Sequence variants of a minibinder against a putative gamma-glutamylcyclotransferase

The target was a putative gamma-glutamylcyclotransferase from Hypocreomycetidae.

Target sequence: MSGDYTAFFYGTLMVPEVFFTVTLNTASPPKALSDLYAFCPAVLKDHARHRVVHEDYPGVIAEQGHSVLGVFATGLTEANLEKLDLFEGPEYQRQSVSVTVLDKNGKEVKEVKTNTYIFIDADLLEKREWDIEEFKSEKLSMWTRNEFVFEGCLVPANVKTNST

Starting binder sequence: MSRKARVLRRLINDLILAIADEPGTDEALEELEDGARAIRADGSEETLRRVAELVDRLLERLRERQGVMRRSLRAYRRVFYEEQ

A model of the two together, with the target as the first chain:
């Protein structure tokens, strides 16, 4: 039995340096350690990502018919999850969800149960969904800068979701 | 055992962070990474024992330098050796 945990991220934790700062107290861990983590593109179905009112960060809530493109991370320890819980704070609740992992071409590979951070108070979310094209232009650039952490998990260009 | 694997992985993470900046540690870092991958892939008693011996050997080298690692060593030995 593996002792590793997993999570799905849809905001700032998709940036490897942020993730490692939170989980390992260093933005650039030694290669022997960073190699134990893997990050793959993934889709969280029947959820939508919204901007938090008056803030510049997102929250995800259940919302049938919508999908969230994000990152599926593996290789986490229980201690990593404890630090992530503290980082996310009281606005989010860690919940078990199913995500669909994508390959480098954006093709669905498998469905897995994992952890993600669901925003608690839907009334504090803007009603419109977060712009997927803004995500692609911003987050894909961040991912390509850290290719050694994302072993073949880059999101292909022109991947479309069912959610707009 | 899942619990033994989790304890070993935590110790491996701590060891890598503790020694990565020191010269002459490339082989140890590779062994630690390989050990973490091995227990991830195979939770057999043989694999856990082999990786625990690696971790134990490296922890003995570090005991004089890091008091925090002494506490980890005591907890690790309790899980692996004293629970039998």
């Amino acid at each position: 039995m593996s002792g590793d945990y997993t999570a799905f991220f849809y905001g700032t934790l998709m940036v490897p340096e942020v993730f490692f700062t939170v989980t390992l107290n260093t933005a650039s861990p030694p290669k022997a350690l960073s190699d134990l983590y893997a990050f793959c593109p993934a889709v969280l179905k029947d959820h939508a990502r919204h901007r938090v009112v008056h803030e510049d960060y997102p929250g995800v809530i259940a919302e049938q018919g919508h999908s969230v493109l994000g990152v599926f991370a593996t290789g986490l320890t229980e201690a990593n999850l404890e630090k992530l819980d503290l980082f996310e704070g009281p606005e989010y609740q860690r919940q078990s969800v199913s995500v669909t992992v994508l390959d480098k071409n954006g093709k669905e590979v498998k469905e897995v149960k994992t952890n993600t951070y669901i925003f608690i108070d839907a009334d504090l979310l803007e009603k419109r969904e977060w712009d997927i094209e803004e995500f692609k232009s911003e987050k894909l650039s961040m991912w390509t800068r850290n290719e050694f952490v994302f072993e073949g998990c880059l999101v292909p260009a022109n991947v479309k979701t069912n959610s707009t | 055992m899942s619990r033994k694997a989790r304890v070993l992985r935590r110790l491996i993470n701590d060891l890598i962070l503790a020694i990565a900046d020191e010269p002459g540690t490339d082989e140890a870092l590779e062994e630690l990474e390989d050990g973490a991958r091995a227990i991830r892939a195979d939770g057999s008693e043989e694999t856990l024992r082999r990786v625990a011996e690696l971790v134990d050997r490296l922890l003995e080298r570090l005991r004089e330098r890091q008091g925090v690692m002494r506490r980890s060593l005591r907890a690790y030995r309790r899980v692996f050796y004293e629970e039998q």

All structures, and the effect of every sequence change, were inferred from computational predictions rather than measured.

The first variant, p.Arg6Gln + p.Ile16Val, altered binder helix 1, where Arg6 lay against target Tyr5 and Ile16 against target Pro30, Ala32 and Leu33. According to the model, the pair likely diminished binding relative to its parent, the starting design. No reliable pose emerged. Both swaps shortened a contacting side chain, so either may have cost packing.

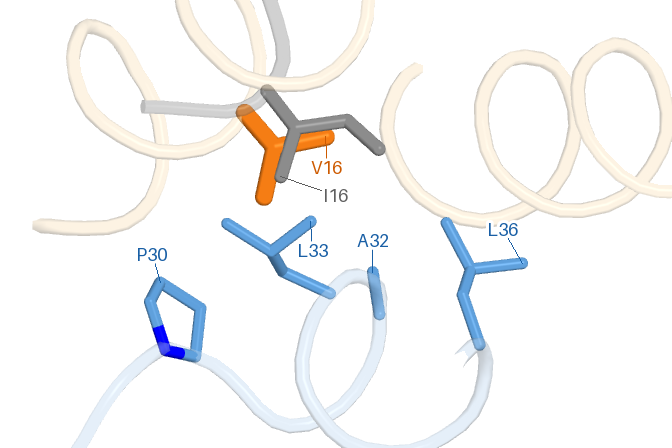
Binder swap p.Ile16Val near target Pro30, Ala32 and Leu33, with the old side chain gray, the new one orange and target residues blue. Only one of the repeated predictions is pictured each time, with dashes for its possible hydrogen bonds; the text goes by what most predictions agree on, which may be fewer bonds.

The swap p.Asn13Val replaced a helix 1 residue that touched target Leu33. In this mutant, predicted binding was greatly diminished. The binder could not be placed with confidence, and the single original contact did not explain so large a loss.

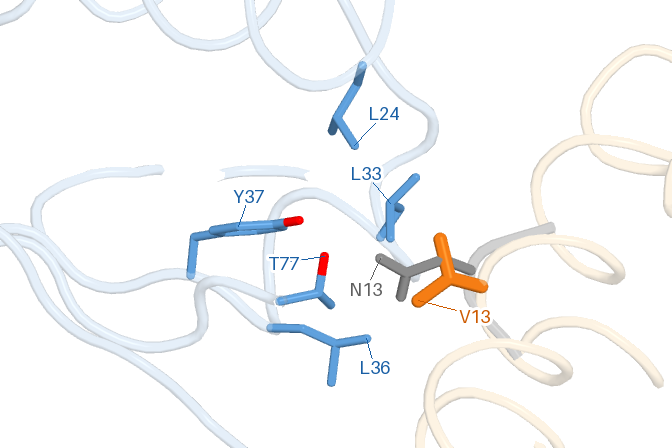
Swap p.Asn13Val, overlaid on the parent's pose, near target Leu33 and Tyr37.

Variant p.Asn13Glu + p.Ile16Tyr changed two helix 1 residues that shared target Leu33 as a partner. With the parent as the baseline, it sharply lowered predicted affinity. The pose was uncertain, but a new charge or a bulky ring may have fitted this nonpolar patch poorly.

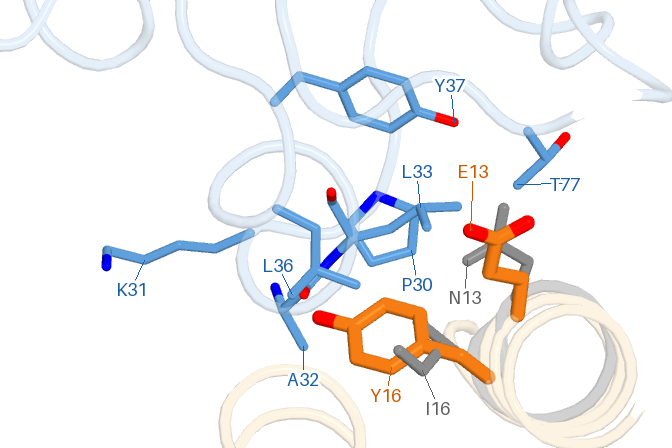
Swaps p.Asn13Glu + p.Ile16Tyr, overlaid on the parent's pose, near target Pro30, Leu33 and Tyr37.

In p.Arg40Ala + p.Val51Ile, the helix 2 arginine had formed a salt bridge with target Asp4 and met target Leu36 through packing and a backbone hydrogen bond. Binder Val51, in helix 3, had no stable target contact. Following these swaps, modelled binding was much reduced, with no dependable pose. Loss of the arginine's contacts was the likelier cause, although neither swap was tested alone.

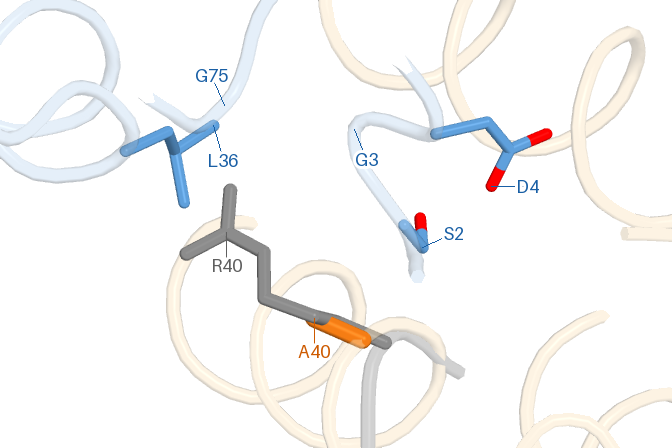
Swap p.Arg40Ala near target Asp4 and Leu36.

The swap p.Ala20Ile enlarged a helix 1 residue that rested on target Pro30. The mutation severely compromised predicted affinity. No convincing complex resulted, possibly because the proline left too little room for a branched side chain.

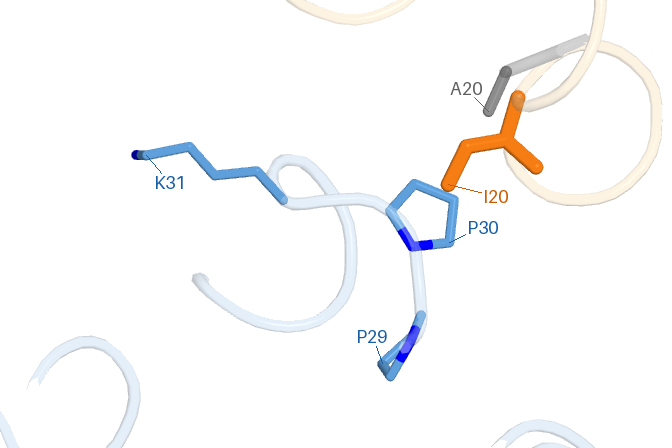
Swap p.Ala20Ile, overlaid on the parent's pose, near target Pro29, Pro30 and Lys31.

Variant p.Leu29Met + p.Glu33Ala changed two helix 2 residues that touched target Ala32. The glutamate also lay against target Leu36 and the similarly charged Asp35. For this pair, predicted binding went up substantially, and the variant became the parent. Binder Met29 reached target Pro30, while Ala33 kept contact with target Ala32 and Leu36. Elsewhere, binder Arg10 gained a salt bridge to target Glu82 and binder Leu17 met target Leu24, although binder Arg9 lost its bridge to target Asp4. Relief of charge repulsion and new nonpolar packing could both have contributed.

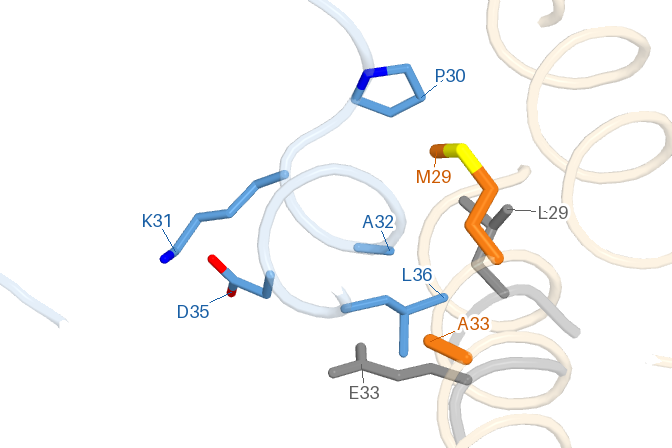
Swaps p.Leu29Met + p.Glu33Ala near target Pro30, Ala32, Asp35 and Leu36.

Variant p.Ala20Gly + p.Arg40Tyr replaced the alanine on target Pro30 and the arginine that held target Asp4 and the Leu36 backbone. The model indicated that it likely diminished binding greatly. Binder Gly20 only grazed the proline, and Tyr40 lay against target Ser2 and Gly3 instead. The missing methyl group, the missing charge or both probably loosened the interface.

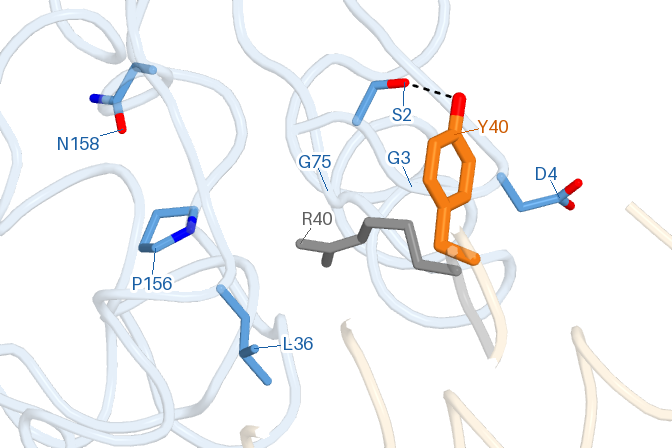
Swap p.Arg40Tyr near target Ser2, Gly3, Asp4 and Leu36.

Variant p.Ala20Leu + p.Ala36Leu enlarged the helix 1 alanine facing target Pro30 and a helix 2 alanine facing target Leu36. The mutant's computed binding was heavily diminished. It had no trustworthy pose, and crowding at either close contact was a plausible cause.

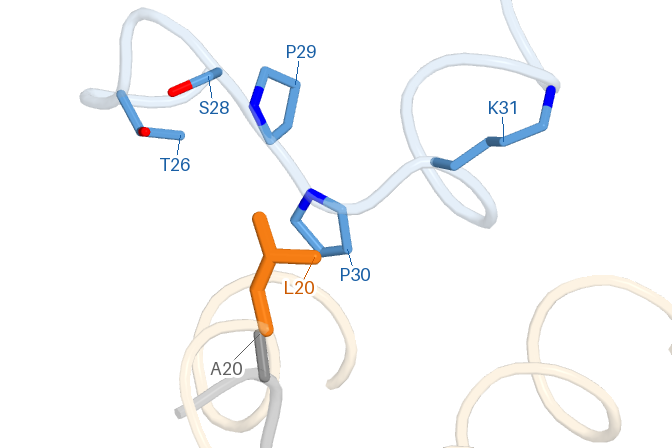
Swap p.Ala20Leu, overlaid on the parent's pose, near target Pro29 and Pro30.

In p.Arg9Gln + p.Asn13Val, the helix 1 arginine had touched target Leu36 and Thr77 and hydrogen-bonded to the target's Gly75 backbone. The asparagine had touched target Leu33 and, in this parent, hydrogen-bonded to target Tyr37. The pair kept predicted affinity near baseline and was not carried forward. Binder Gln9 just brushed target Thr77, Val13 still met target Leu33, and binder Arg6 and Arg40 gained packing against target Glu78 and Leu36, respectively. The valine's earlier cost thus appeared to depend on the surrounding sequence.

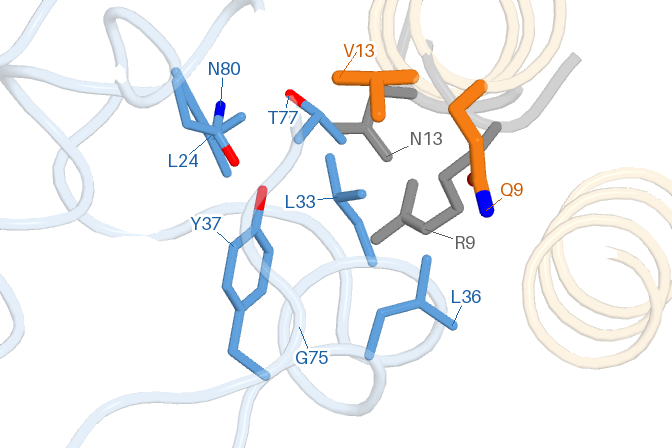
Swaps p.Arg9Gln + p.Asn13Val near target Leu33, Tyr37, Gly75 and Thr77.

The swap p.Leu17Arg replaced a helix 1 leucine seated against target Leu24 and Leu33. Following it, predicted binding was reduced. The binder adopted a different pose, with Arg17 against target Met1, Leu36 and Thr77 and hydrogen-bonded to the target's Gly75 backbone. The shift suggested that the two target leucines accommodated a charge poorly.

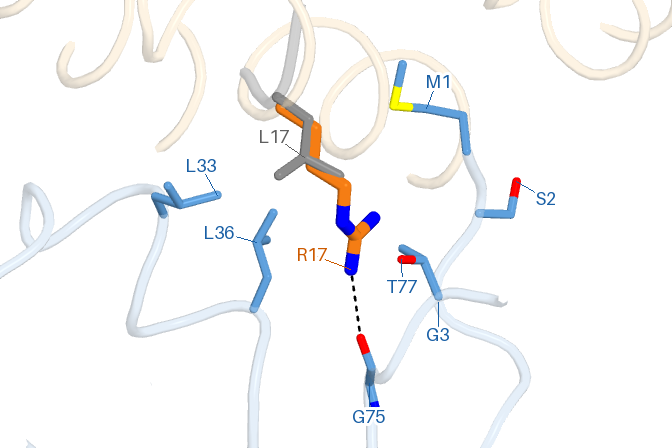
Swap p.Leu17Arg, with the parent overlaid on the new pose, near target Met1, Leu36, Gly75 and Thr77.

The swap p.Arg10Lys altered the helix 1 arginine that touched target Ala79 and paired with target Glu82. The mutation essentially spared predicted affinity, and the parent was retained. Lysine kept the alanine contact without the salt bridge, implying that the bridge contributed little.

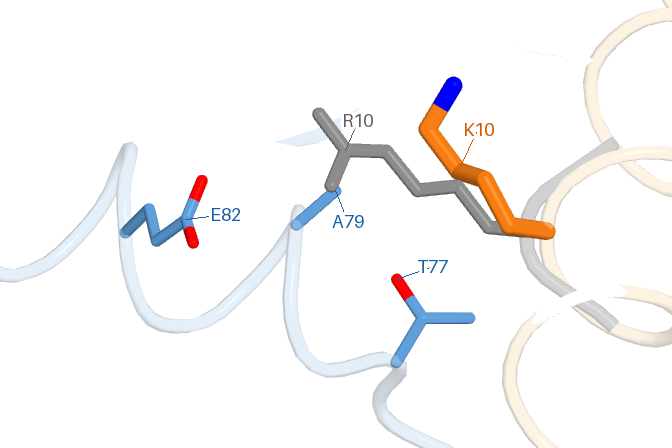
Swap p.Arg10Lys near target Thr77, Ala79 and Glu82.

Variant p.Glu30Val + p.Arg40Ile replaced a helix 2 glutamate on target Ala32 and the arginine paired with target Asp4. Here, predicted binding went down. Binder Val30 scarcely reached the alanine. Binder Ile40 touched target Asp4 and made a backbone-to-backbone hydrogen bond with target Gly3, which probably could not replace the salt bridge, although the valine may have shared the blame.

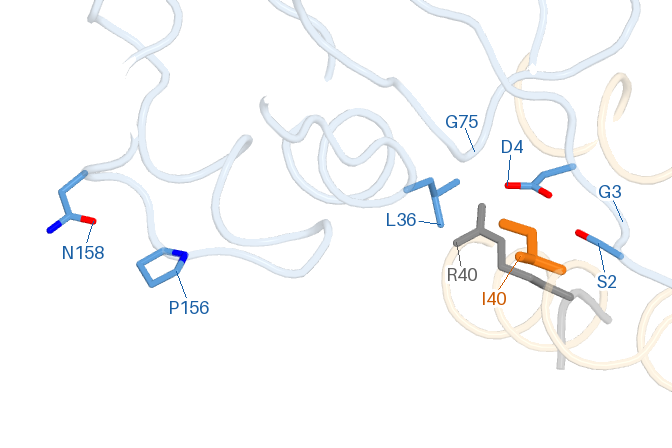
Swap p.Arg40Ile near target Gly3, Asp4 and Leu36.

Variant p.Ile16Tyr + p.Ala20Glu changed two residues that flanked target Pro30, with the isoleucine also touching target Leu33. By the model's account, it likely diminished binding severely. No pose was well defined, but both larger, more polar side chains seemed ill suited to a snug nonpolar contact.

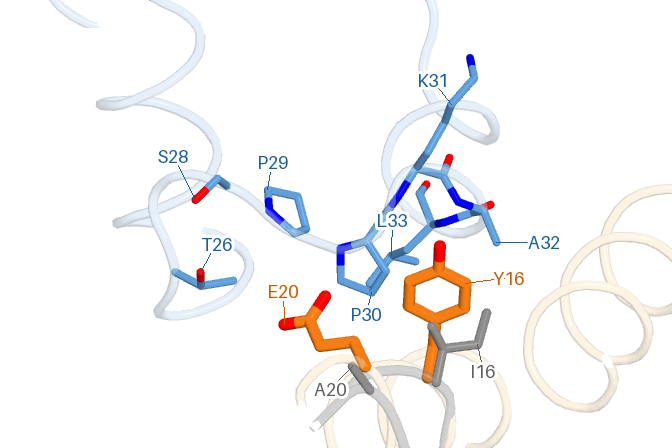
Swaps p.Ile16Tyr + p.Ala20Glu, overlaid on the parent's pose, near target Pro30 and Leu33.

The swap p.Arg10Glu reversed the charge of the residue contacting target Ala79 and Glu82. In this mutant, predicted binding was enhanced, and it became the parent. Binder Glu10 lay against target Thr77 and Ala79 and hydrogen-bonded to the backbone of target Glu78 and Ala79, while binder Arg9 regained its bridge to target Asp4. Exposed backbone amides at the start of a helix suit a carboxylate, which probably outweighed repulsion from target Glu78.

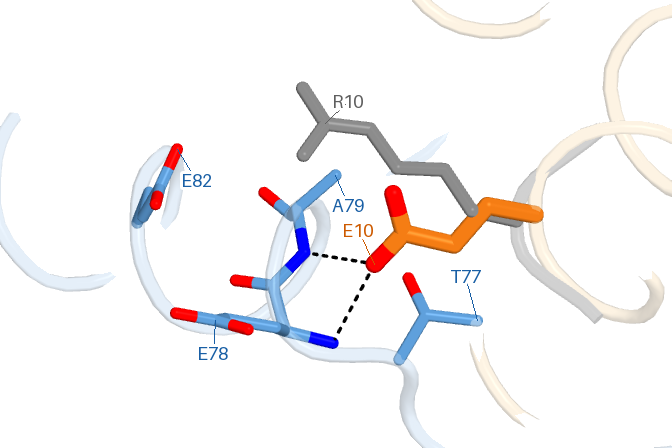
Swap p.Arg10Glu near target Thr77, Glu78, Ala79 and Glu82.

In p.Glu30Asp + p.Ala33Thr, both original residues had touched target Ala32, and the alanine also met target Leu36. Relative to the parent, the pair markedly lowered expected affinity. Binder Asp30 made no lasting contact, whereas Thr33 retained both partners. Shorter reach or a branched polar group on a nonpolar surface may have mattered, but the contacts did not fully explain the size of the drop.

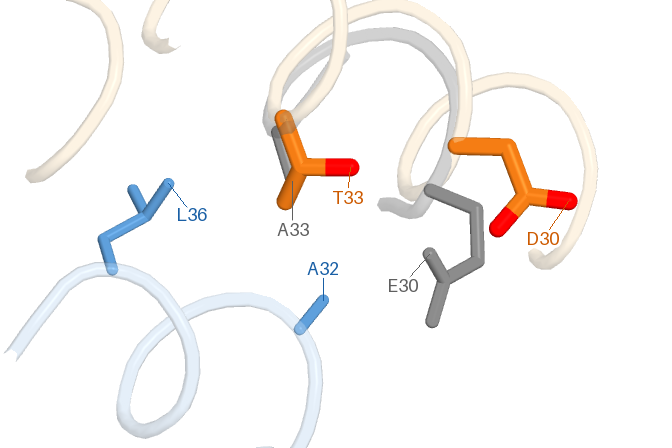
Swaps p.Glu30Asp + p.Ala33Thr near target Ala32 and Leu36.

Variant p.Leu62Tyr + p.Val68Glu changed a binder loop residue and a helix 4 residue, neither in steady contact with the target. Following the swaps, modelled binding was enhanced, and both were carried forward. Neither new residue engaged the target, but binder Glu10 gained a hydrogen bond to target Thr77 and no longer sat close to the charge of target Glu78. The effect was presumably indirect, and its origin remained unclear.

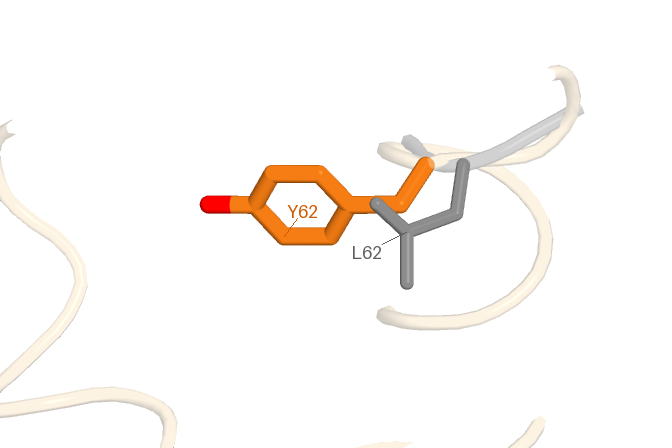
Swap p.Leu62Tyr, with no target residue near enough to be drawn.

In p.Met1Lys + p.Arg9Trp, the binder's terminal methionine had touched target Gly3. The arginine had bridged to target Asp4, lain against target Leu36 and Thr77, and hydrogen-bonded to target Tyr37 and the Gly75 backbone. The double mutation badly compromised predicted affinity. Binder Lys1 had no stable partner, and Trp9 merely rested on target Leu36 and Gly75. The lost polar network and the ring's bulk were plausible causes, though the swaps were not separated and glutamine had been tolerated here in another context.

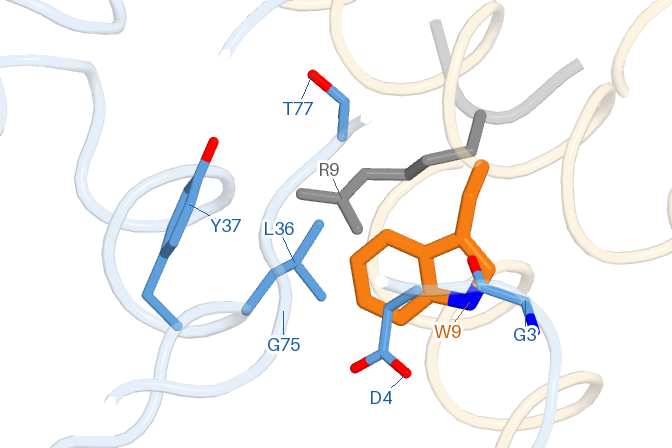
Swap p.Arg9Trp near target Asp4, Leu36, Tyr37 and Gly75.

The best design carried p.Arg10Glu + p.Leu29Met + p.Glu33Ala + p.Leu62Tyr + p.Val68Glu. It had a confidently modelled interface and was predicted to bind far better than the start.

Final binder sequence: MSRKARVLRELINDLILAIADEPGTDEAMEELADGARAIRADGSEETLRRVAELVDRLLERYRERQGEMRRSLRAYRRVFYEEQ

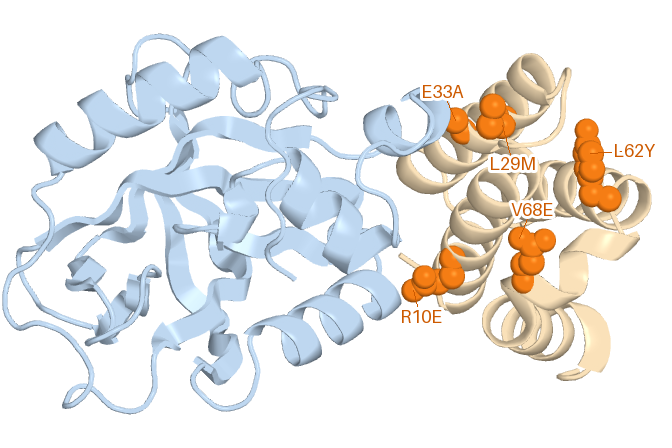
The final complex, with the target pale blue, the binder pale orange and side chains that differ from the start as orange spheres.

Overall, the predictions favored a nonpolar center, with binder Ile16, Leu17 and Met29 covering target Leu24, Pro30 and Leu33, and alanines at binder positions 20, 33 and 36 fitting against target Pro30, Ala32 and Leu36. Around it, they favored binder Arg9 and Arg40 beside target Asp4, binder Asn13 beside target Tyr37, binder Glu30 reaching target Ala32, and a glutamate at binder position 10 for the backbone of target Glu78 and Ala79. Single swaps argued against bulk at binder position 20 and a positive charge at 17. Paired swaps argued, less directly, against replacing binder Ile16 or Arg40, enlarging binder Ala33 or Ala36, placing a large ring at binder position 9, or leaving an acid next to target Asp35.